# Side-chain changes at a minibinder–toxin interface

The binder covered a lysine-rich stretch of the target and a neighbouring patch of aliphatic and aromatic side chains. The target was a ToxN/AbiQ family toxin from a type III toxin-antitoxin system of Mycoplasmatota. All structures and binding effects here were computed, not measured.

Target sequence: MSFLLSDMNFYSVDLSYIEALYAQDHEVYRNIIDSNYERKPYIGILTHINGRDYLIPLTSPKIKHVKWHYKTKTSFLIYETIDRSLLSTHDIFKVIPGSTDVNKILSVIDIKKMIPVKHGIYTYIDISMEQNLQYKSLLTKEYQFIKAIRREIVESASAIYNKLLNGELIKFGCNFLLLESICDSYTI

Starting 64-residue minibinder: DEFDFTYFLLQVYGYLYAIEKTGDKEAARAILAAFIEDKKEKGRLTDEEFSDRDLEEIFDAEEE

A model of the two together, with the target as the first chain:
């Protein structure tokens, strides 16, 4: 079964590997904002496509995401419905017509940005061990959301991969075959 | 006087809604682009928060 479902747990990826990919494909997601001198970890969910491990990133919400549908062929918005009075400065949200509630975007499962990975470059994230309570709460909400849609995520990832194999262009997507060659030659 | 990001985001929604209702996407793109550039020139937004690439992604956004 080519889409064998595993638990979609969170993993961080070695930033040197991300830089190696980015150097060859600028569509690779890179979370280097503000450079607090500590690069934000590249975090995503692990899946298996065509005999290879892939990591689908959880990307930060940005202003552009207000236009994106909650579900597309290449992305899912992870959100929580809250009263608008609970919005913080710089929260990204979508309005709900006729309601004082809004859908605050927590993160984006950006499937077209998925990258090949292999043992030695990614590390399991145990949410229960996270010490920052605010971040732990965020990860927990995201994990619960992803659990509910994991089949759809896997199906979309496989479909996008197959489109690329058939020569179809994935706009704003990574060049999976190029990245696979880089992954194979990458020395840990 | 103070930059209110939540209100700014609602203004962006307004522009995007108007785009959906009109047939002139190029004019609407130009108006939104000018609005965003004004905020960047005043130091209220960074390129990282809303890049030219992000603007392309909005107007070339994937259909469901």
């Amino acid at each position: 079964m080519s889409f064998l479902l595993s638990d979609m747990n969170f993993y961080s990826v070695d930033l040197s590997y991300i830089e190696a990919l980015y150097a060859q494909d600028h569509e690779v997601y890179r979370n280097i904002i503000d450079s607090n001198y500590e690069r934000k970890p590249y975090i995503g969910i692990l899946t298996h496509i065509n005999g290879r491990d892939y990591l689908i990133p959880l990307t930060s919400p940005k202003i552009k995401h207000v236009k994106w549908h909650y579900k597309t062929k290449t992305s899912f918005l992870i959100y929580e419905t809250i009263d608008r009075s609970l919005l913080s400065t710089h929260d990204i949200f979508k309005v709900i017509p006729g309601s004082t509630d809004v859908n605050k975007i927590l993160s984006v499962i950006d499937i077209k940005k998925m990258i090949p990975v292999k043992h030695g470059i990614y590390t399991y994230i145990d949410i229960s061990m996270e010490q920052n309570l605010q971040y732990k709460s965020l990860l927990t909400k995201e994990y619960q959301f992803i659990k509910a849609i994991r089949r759809e995520i896997v199906e979309s990832a496989s479909a996008i991969y197959n489109k690329l194999l058939n020569g179809e262009l994935i706009k704003f997507g990574c060049n999976f075959l190029l990245l696979e060659s880089i992954c194979d030659s990458y020395t840990i | 006087d103070e930059f209110d990001f939540t209100y700014f985001l609602l203004q962006v929604y307004g522009y995007l809604y108007a785009i959906e209702k009109t047939g002139d996407k190029e004019a609407a793109r130009a108006i939104l682009a000018a609005f965003i550039e004004d905020k960047k020139e005043k130091g209220r937004l960074t390129d990282e928060e809303f890049s030219d690439r992000d603007l392309e992604e909005i107007f070339d956004a994937e259909e469901e």

Each trial modified the working design, the best so far. Changed residues belong to the binder, and their contact partners to the target.

## Trial 1

F5->A + F50->Y + E62->P altered two phenylalanines resting on target I63, with F5 also meeting H90 and I92, and a glutamate hydrogen-bonded to T72, K73 and T74. Carrying these changes, the binder was probably far weaker than the starting design. A5 reached only T89 and H90, Y50 kept I63, and P62 lay against W68 and T72 without the hydrogen bonds. Lost packing and lost bonds may both have mattered.

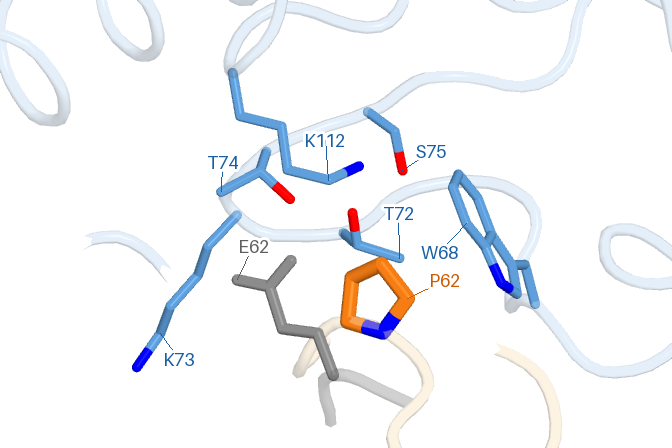
E62->P beside target W68 and T72–S75, with the old side chain gray, the new orange and target residues blue. Each close-up shows one of several predicted models, with close polar atoms joined by dashes; only those that persist from model to model count as bonds in the text.

## Trial 2

L9->F + R53->M + I58->W changed a leucine among target I63, V66, I92 and F93, an arginine salt-bridged to E27, and an isoleucine against K64 and K67. All told, the variant was predicted to bind far more weakly. It could not be placed reliably, leaving aromatic crowding and the missing bridge as conjectures.

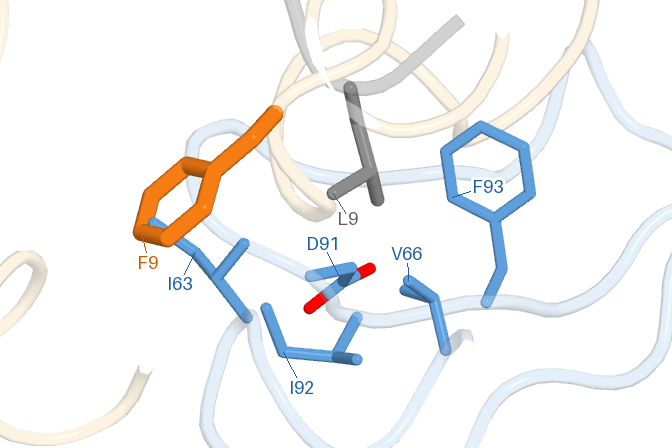
L9->F overlaid on the earlier pose, near target I63, V66, I92 and F93.

## Trial 3

L16->A + D54->N shortened a leucine touching target K67 and neutralised an aspartate paired with K62 and K64. Checked in silico, this looked like a large downgrade. A16 still met K67 and N54 met K64, but both salt bridges vanished, plausibly the main cost, along with two hydrogen bonds elsewhere.

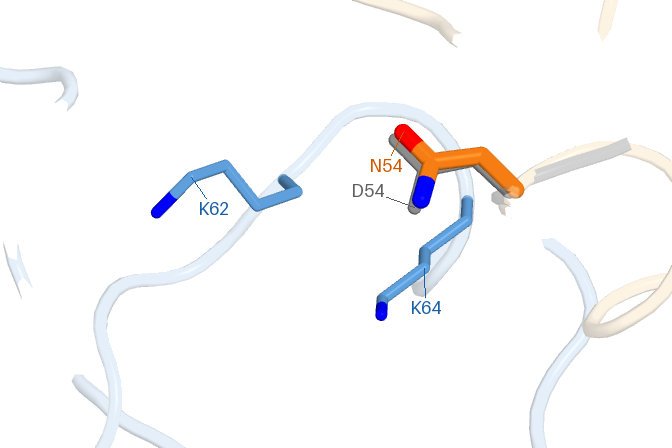
D54->N beside target K62 and K64.

## Trial 4

F5->L + Y13->S affected helix 1, where F5 met target I63, H90 and I92, while Y13 lay against V66, K94 and V95 and hydrogen-bonded to the F93 and V95 backbone. With these changes, the binder was probably weaker than the working design. L5 lost I92, and S13 only grazed V66, apparently too short to reach that backbone.

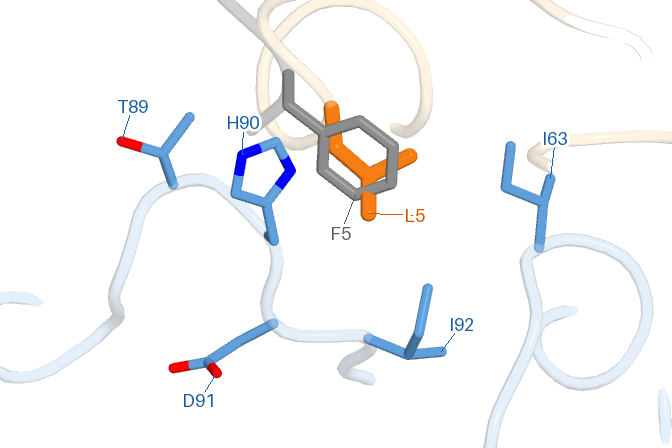
F5->L near target I63, H90 and I92.

## Trial 5

E20->R + E49->D + R53->A changed glutamates that skimmed target K67 and K62, I63 and H90, respectively, and the arginine contacting E27 and F172. Overall, the variant was expected to bind far more weakly. No dependable pose emerged; a deleted salt bridge or positive charge near K67 might be responsible.

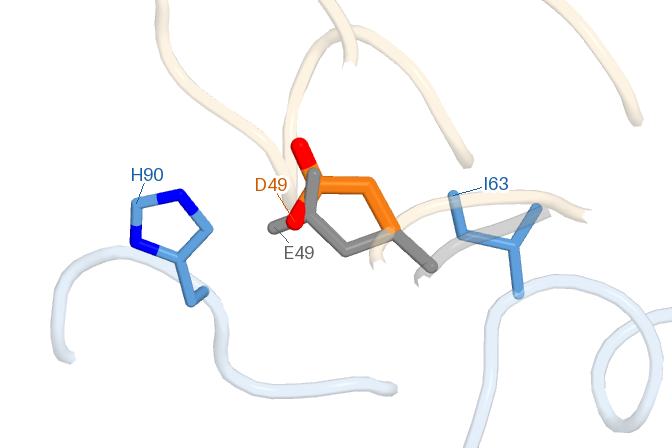
E49->D overlaid on the earlier pose, near target I63 and H90.

## Trial 6

Y13->Q + D60->N replaced the backbone-binding tyrosine and a loop aspartate that bridged to target K171 and touched F172. In silico, this looked like an upgrade, and it became the working design. Q13 retained the tyrosine's packing partners and hydrogen bonds, while N60 kept only F172. An amide apparently sufficed at position 13, though the contacts did not explain the gain.

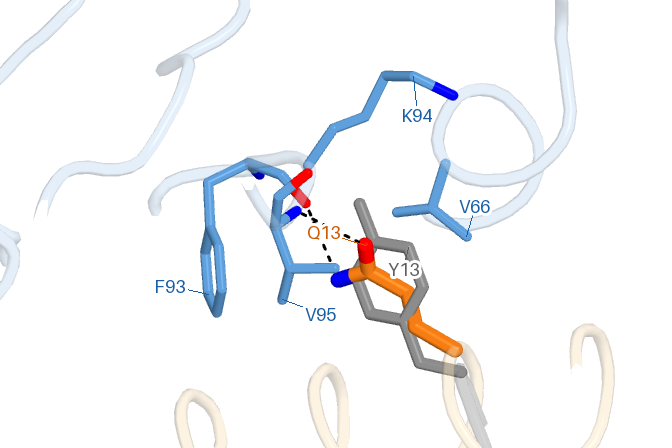
Y13->Q beside target V66, F93, K94 and V95.

## Trial 7

I58->M + E62->D + E63->D altered the helix 3 residue against target K64 and K67, and tail glutamates now only brushing T74 and T72. So changed, the binder was probably stronger, and all three changes were kept. M58 held both lysines, D62 formed a salt bridge with K67, and D63 made only glancing contacts. Binder F50 and F59 gained packing against K64 and K67, respectively, suggesting a closer fit around the lysines.

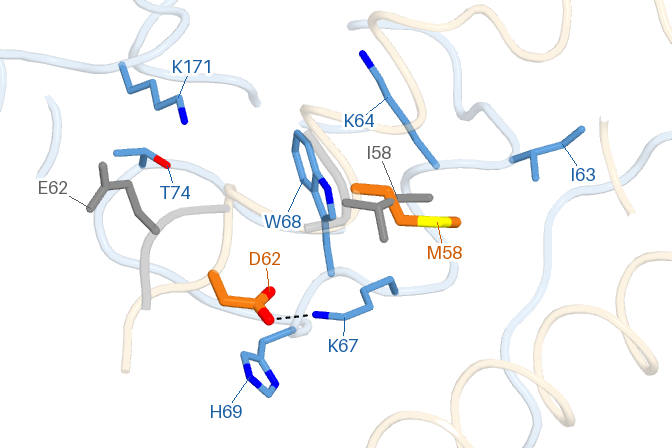
I58->M + E62->D near target K64, K67 and T74.

## Trial 8

D54->L + M58->A replaced the acid bridging target K62 and K64 and the methionine lying along K64 and K67. Altogether, predicted binding was far weaker. Modelling gave no trustworthy placement, but leucine cannot pair with a charge, and alanine offers little surface to a lysine's hydrocarbon stem.

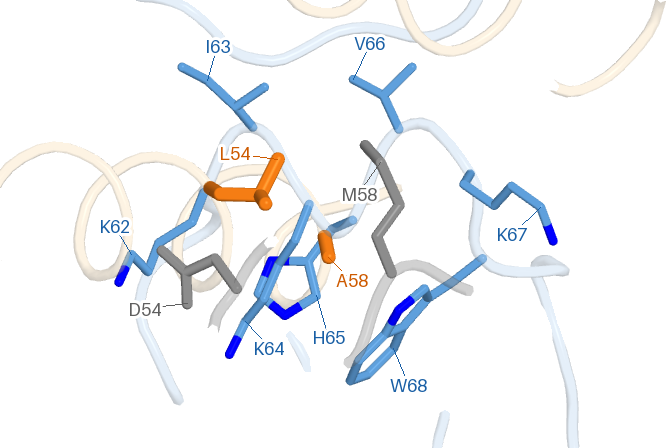
D54->L + M58->A overlaid on the earlier pose, near target K62, K64 and K67.

## Trial 9

F8->M + E57->D changed a helix 1 ring on target I63 and a helix 3 glutamate engaging K64, W68 and F172. Checked computationally, it looked like a wash and was not kept. M8 scarcely reached I63, while D57 preserved its partners, including the K64 bridge, but approached the like-charged D110. Retaining the acid may have made the pair tolerable.

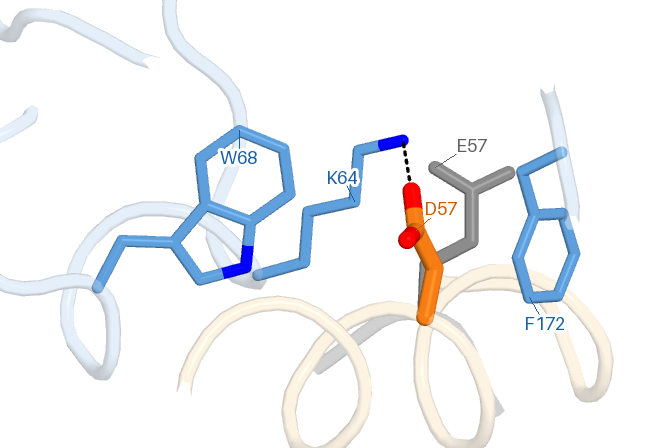
E57->D beside target K64, W68 and F172.

## Trial 10

E48->K + R53->A + E57->R changed a loop residue contacting target I33 and K62, and the salt-bridge partners of E27 and K64. All told, the variant was computed to bind far more weakly. Its pose was unresolved, though new positive charges would plausibly repel the target's lysines.

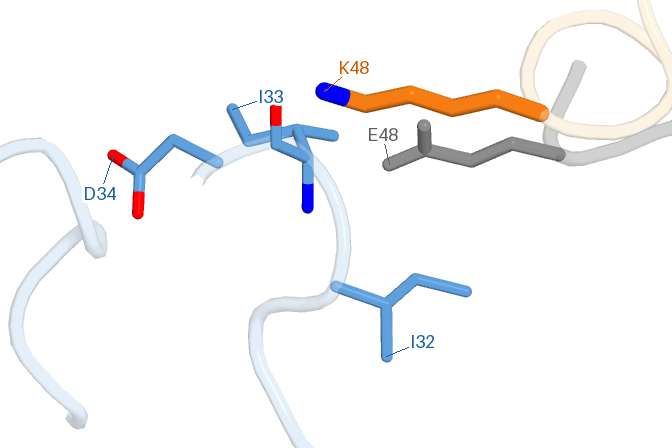
E48->K overlaid on the earlier pose, near target I32, I33 and D34.

## Trial 11

L10->V + R53->E shortened a leucine on target F93 and reversed a charge paired with E27 and close to K113. In silico, this looked like a steep downgrade. V10 had no lasting contact, and E53 kept F172 but faced the acidic E27. Lost packing, repulsion or both could account for it.

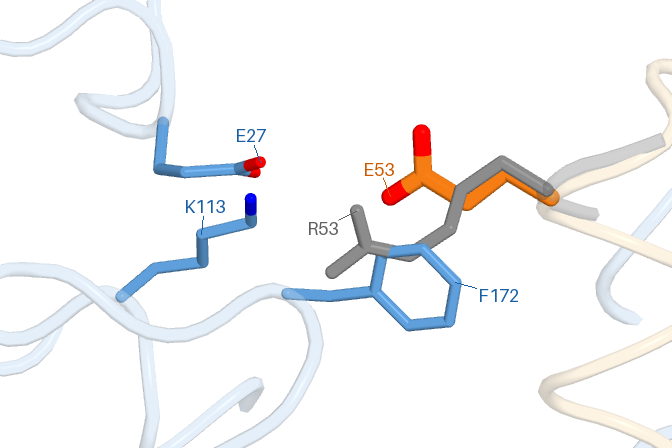
R53->E near target E27, K113 and F172, with the old binder overlaid on the new pose.

## Trial 12

E49->D + E56->V + E64->Q altered peripheral glutamates: E49 skimmed target K62, I63 and H90, E56 brushed F172, and E64 lacked a stable partner. Carrying these changes, the binder was probably stronger, and it became the working design. V56 settled against F172, while D49 and Q64 touched the target only lightly. The hydrophobic contact was a plausible cause, though never tested alone.

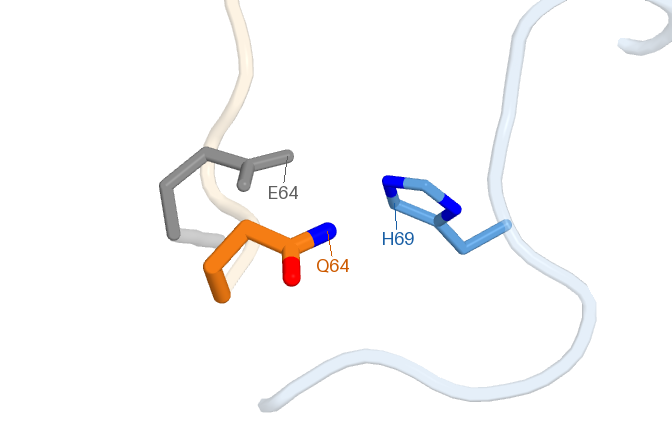
E64->Q near target H69.

## Trial 13

T6->I + A27->K + N60->D changed residues on target F93 (T6) and F172 (N60), plus a helix 2 alanine outside the interface. On balance, the variant was predicted to bind about the same and was set aside. I6 added L87, D60 regained the K171 bridge, and K27 stayed unengaged, so extra contacts brought no evident net benefit.

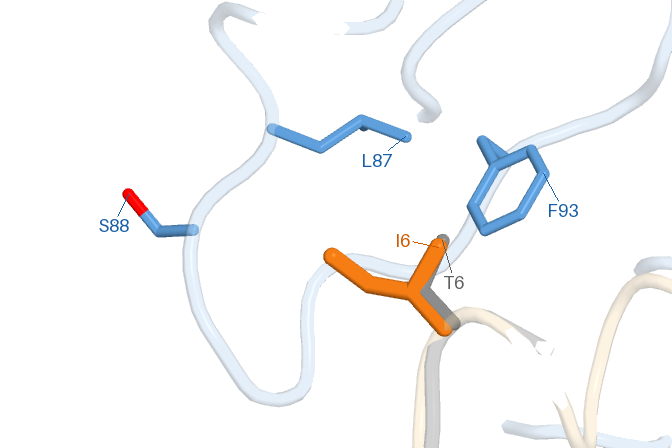
T6->I near target L87, S88 and F93.

## Trial 14

L32->V + A61->G changed helix 2 and tail residues without steady target partners. Checked in silico, the pair looked about even and was dropped. V32 remained unengaged, while the G61 backbone bonded to K112 and binder D62 gained W68 and H69. Glycine's flexibility may have offset these additions.

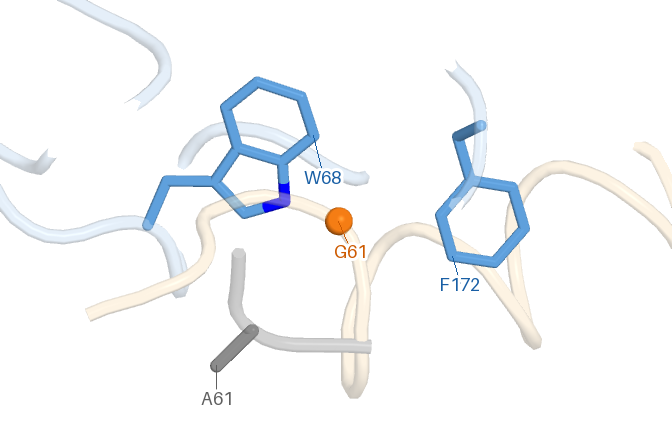
A61->G near target W68 and F172, with the old binder overlaid on the new pose.

## Trial 15

F8->Y + N60->T + Q64->D altered the residues against target I63 and F172 and a terminus brushing H69 and K73. Bearing these changes, the binder was probably far weaker than the working design. Y8 and T60 made only faint contacts, perhaps outweighing a new hydrogen bond from the D64 backbone to K73.

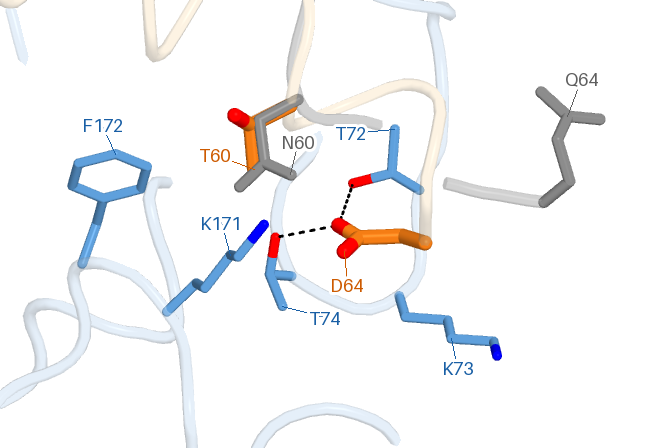
N60->T + Q64->D near target K73, K171 and F172, with the old binder overlaid on the new pose.

## What the predictions favored

The best design came from trial 12 and carried Y13->Q + E49->D + E56->V + I58->M + D60->N + E62->D + E63->D + E64->Q. Its predicted binding was far better than the starting design's.

Final sequence: DEFDFTYFLLQVQGYLYAIEKTGDKEAARAILAAFIEDKKEKGRLTDEDFSDRDLVEMFNADDQ

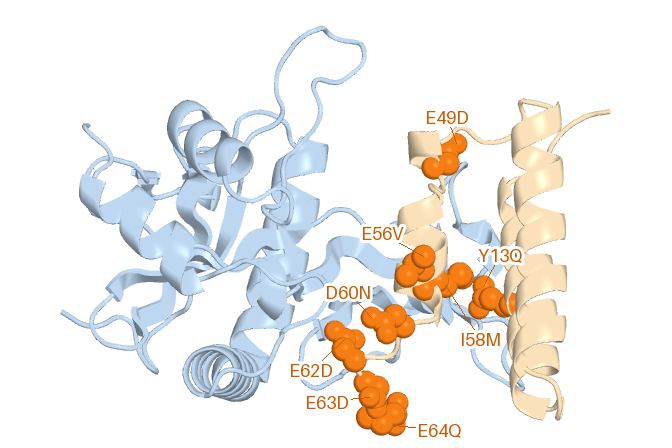
The final complex, with the target pale blue, the binder pale orange and changed side chains as orange spheres.

Because changes came in groups, single-position preferences remain inferences. On binder helix 1, the predictions favored hydrophobic F5, F8, L9 and L10 over the target's I63, I92 and F93 patch, with Q13 long enough to hydrogen-bond to the target backbone. On helix 3, they favored acids at 54 and 57 for target K62 and K64, arginine at 53 for E27, valine at 56 on F172, and methionine at 58 along K64 and K67. A salt bridge from binder position 60 appeared dispensable.

They disfavored combinations that removed the charge at binder position 53 or 54, added positive charge near the target's lysines, or sharply shortened the side chain at 5, 13 or 58.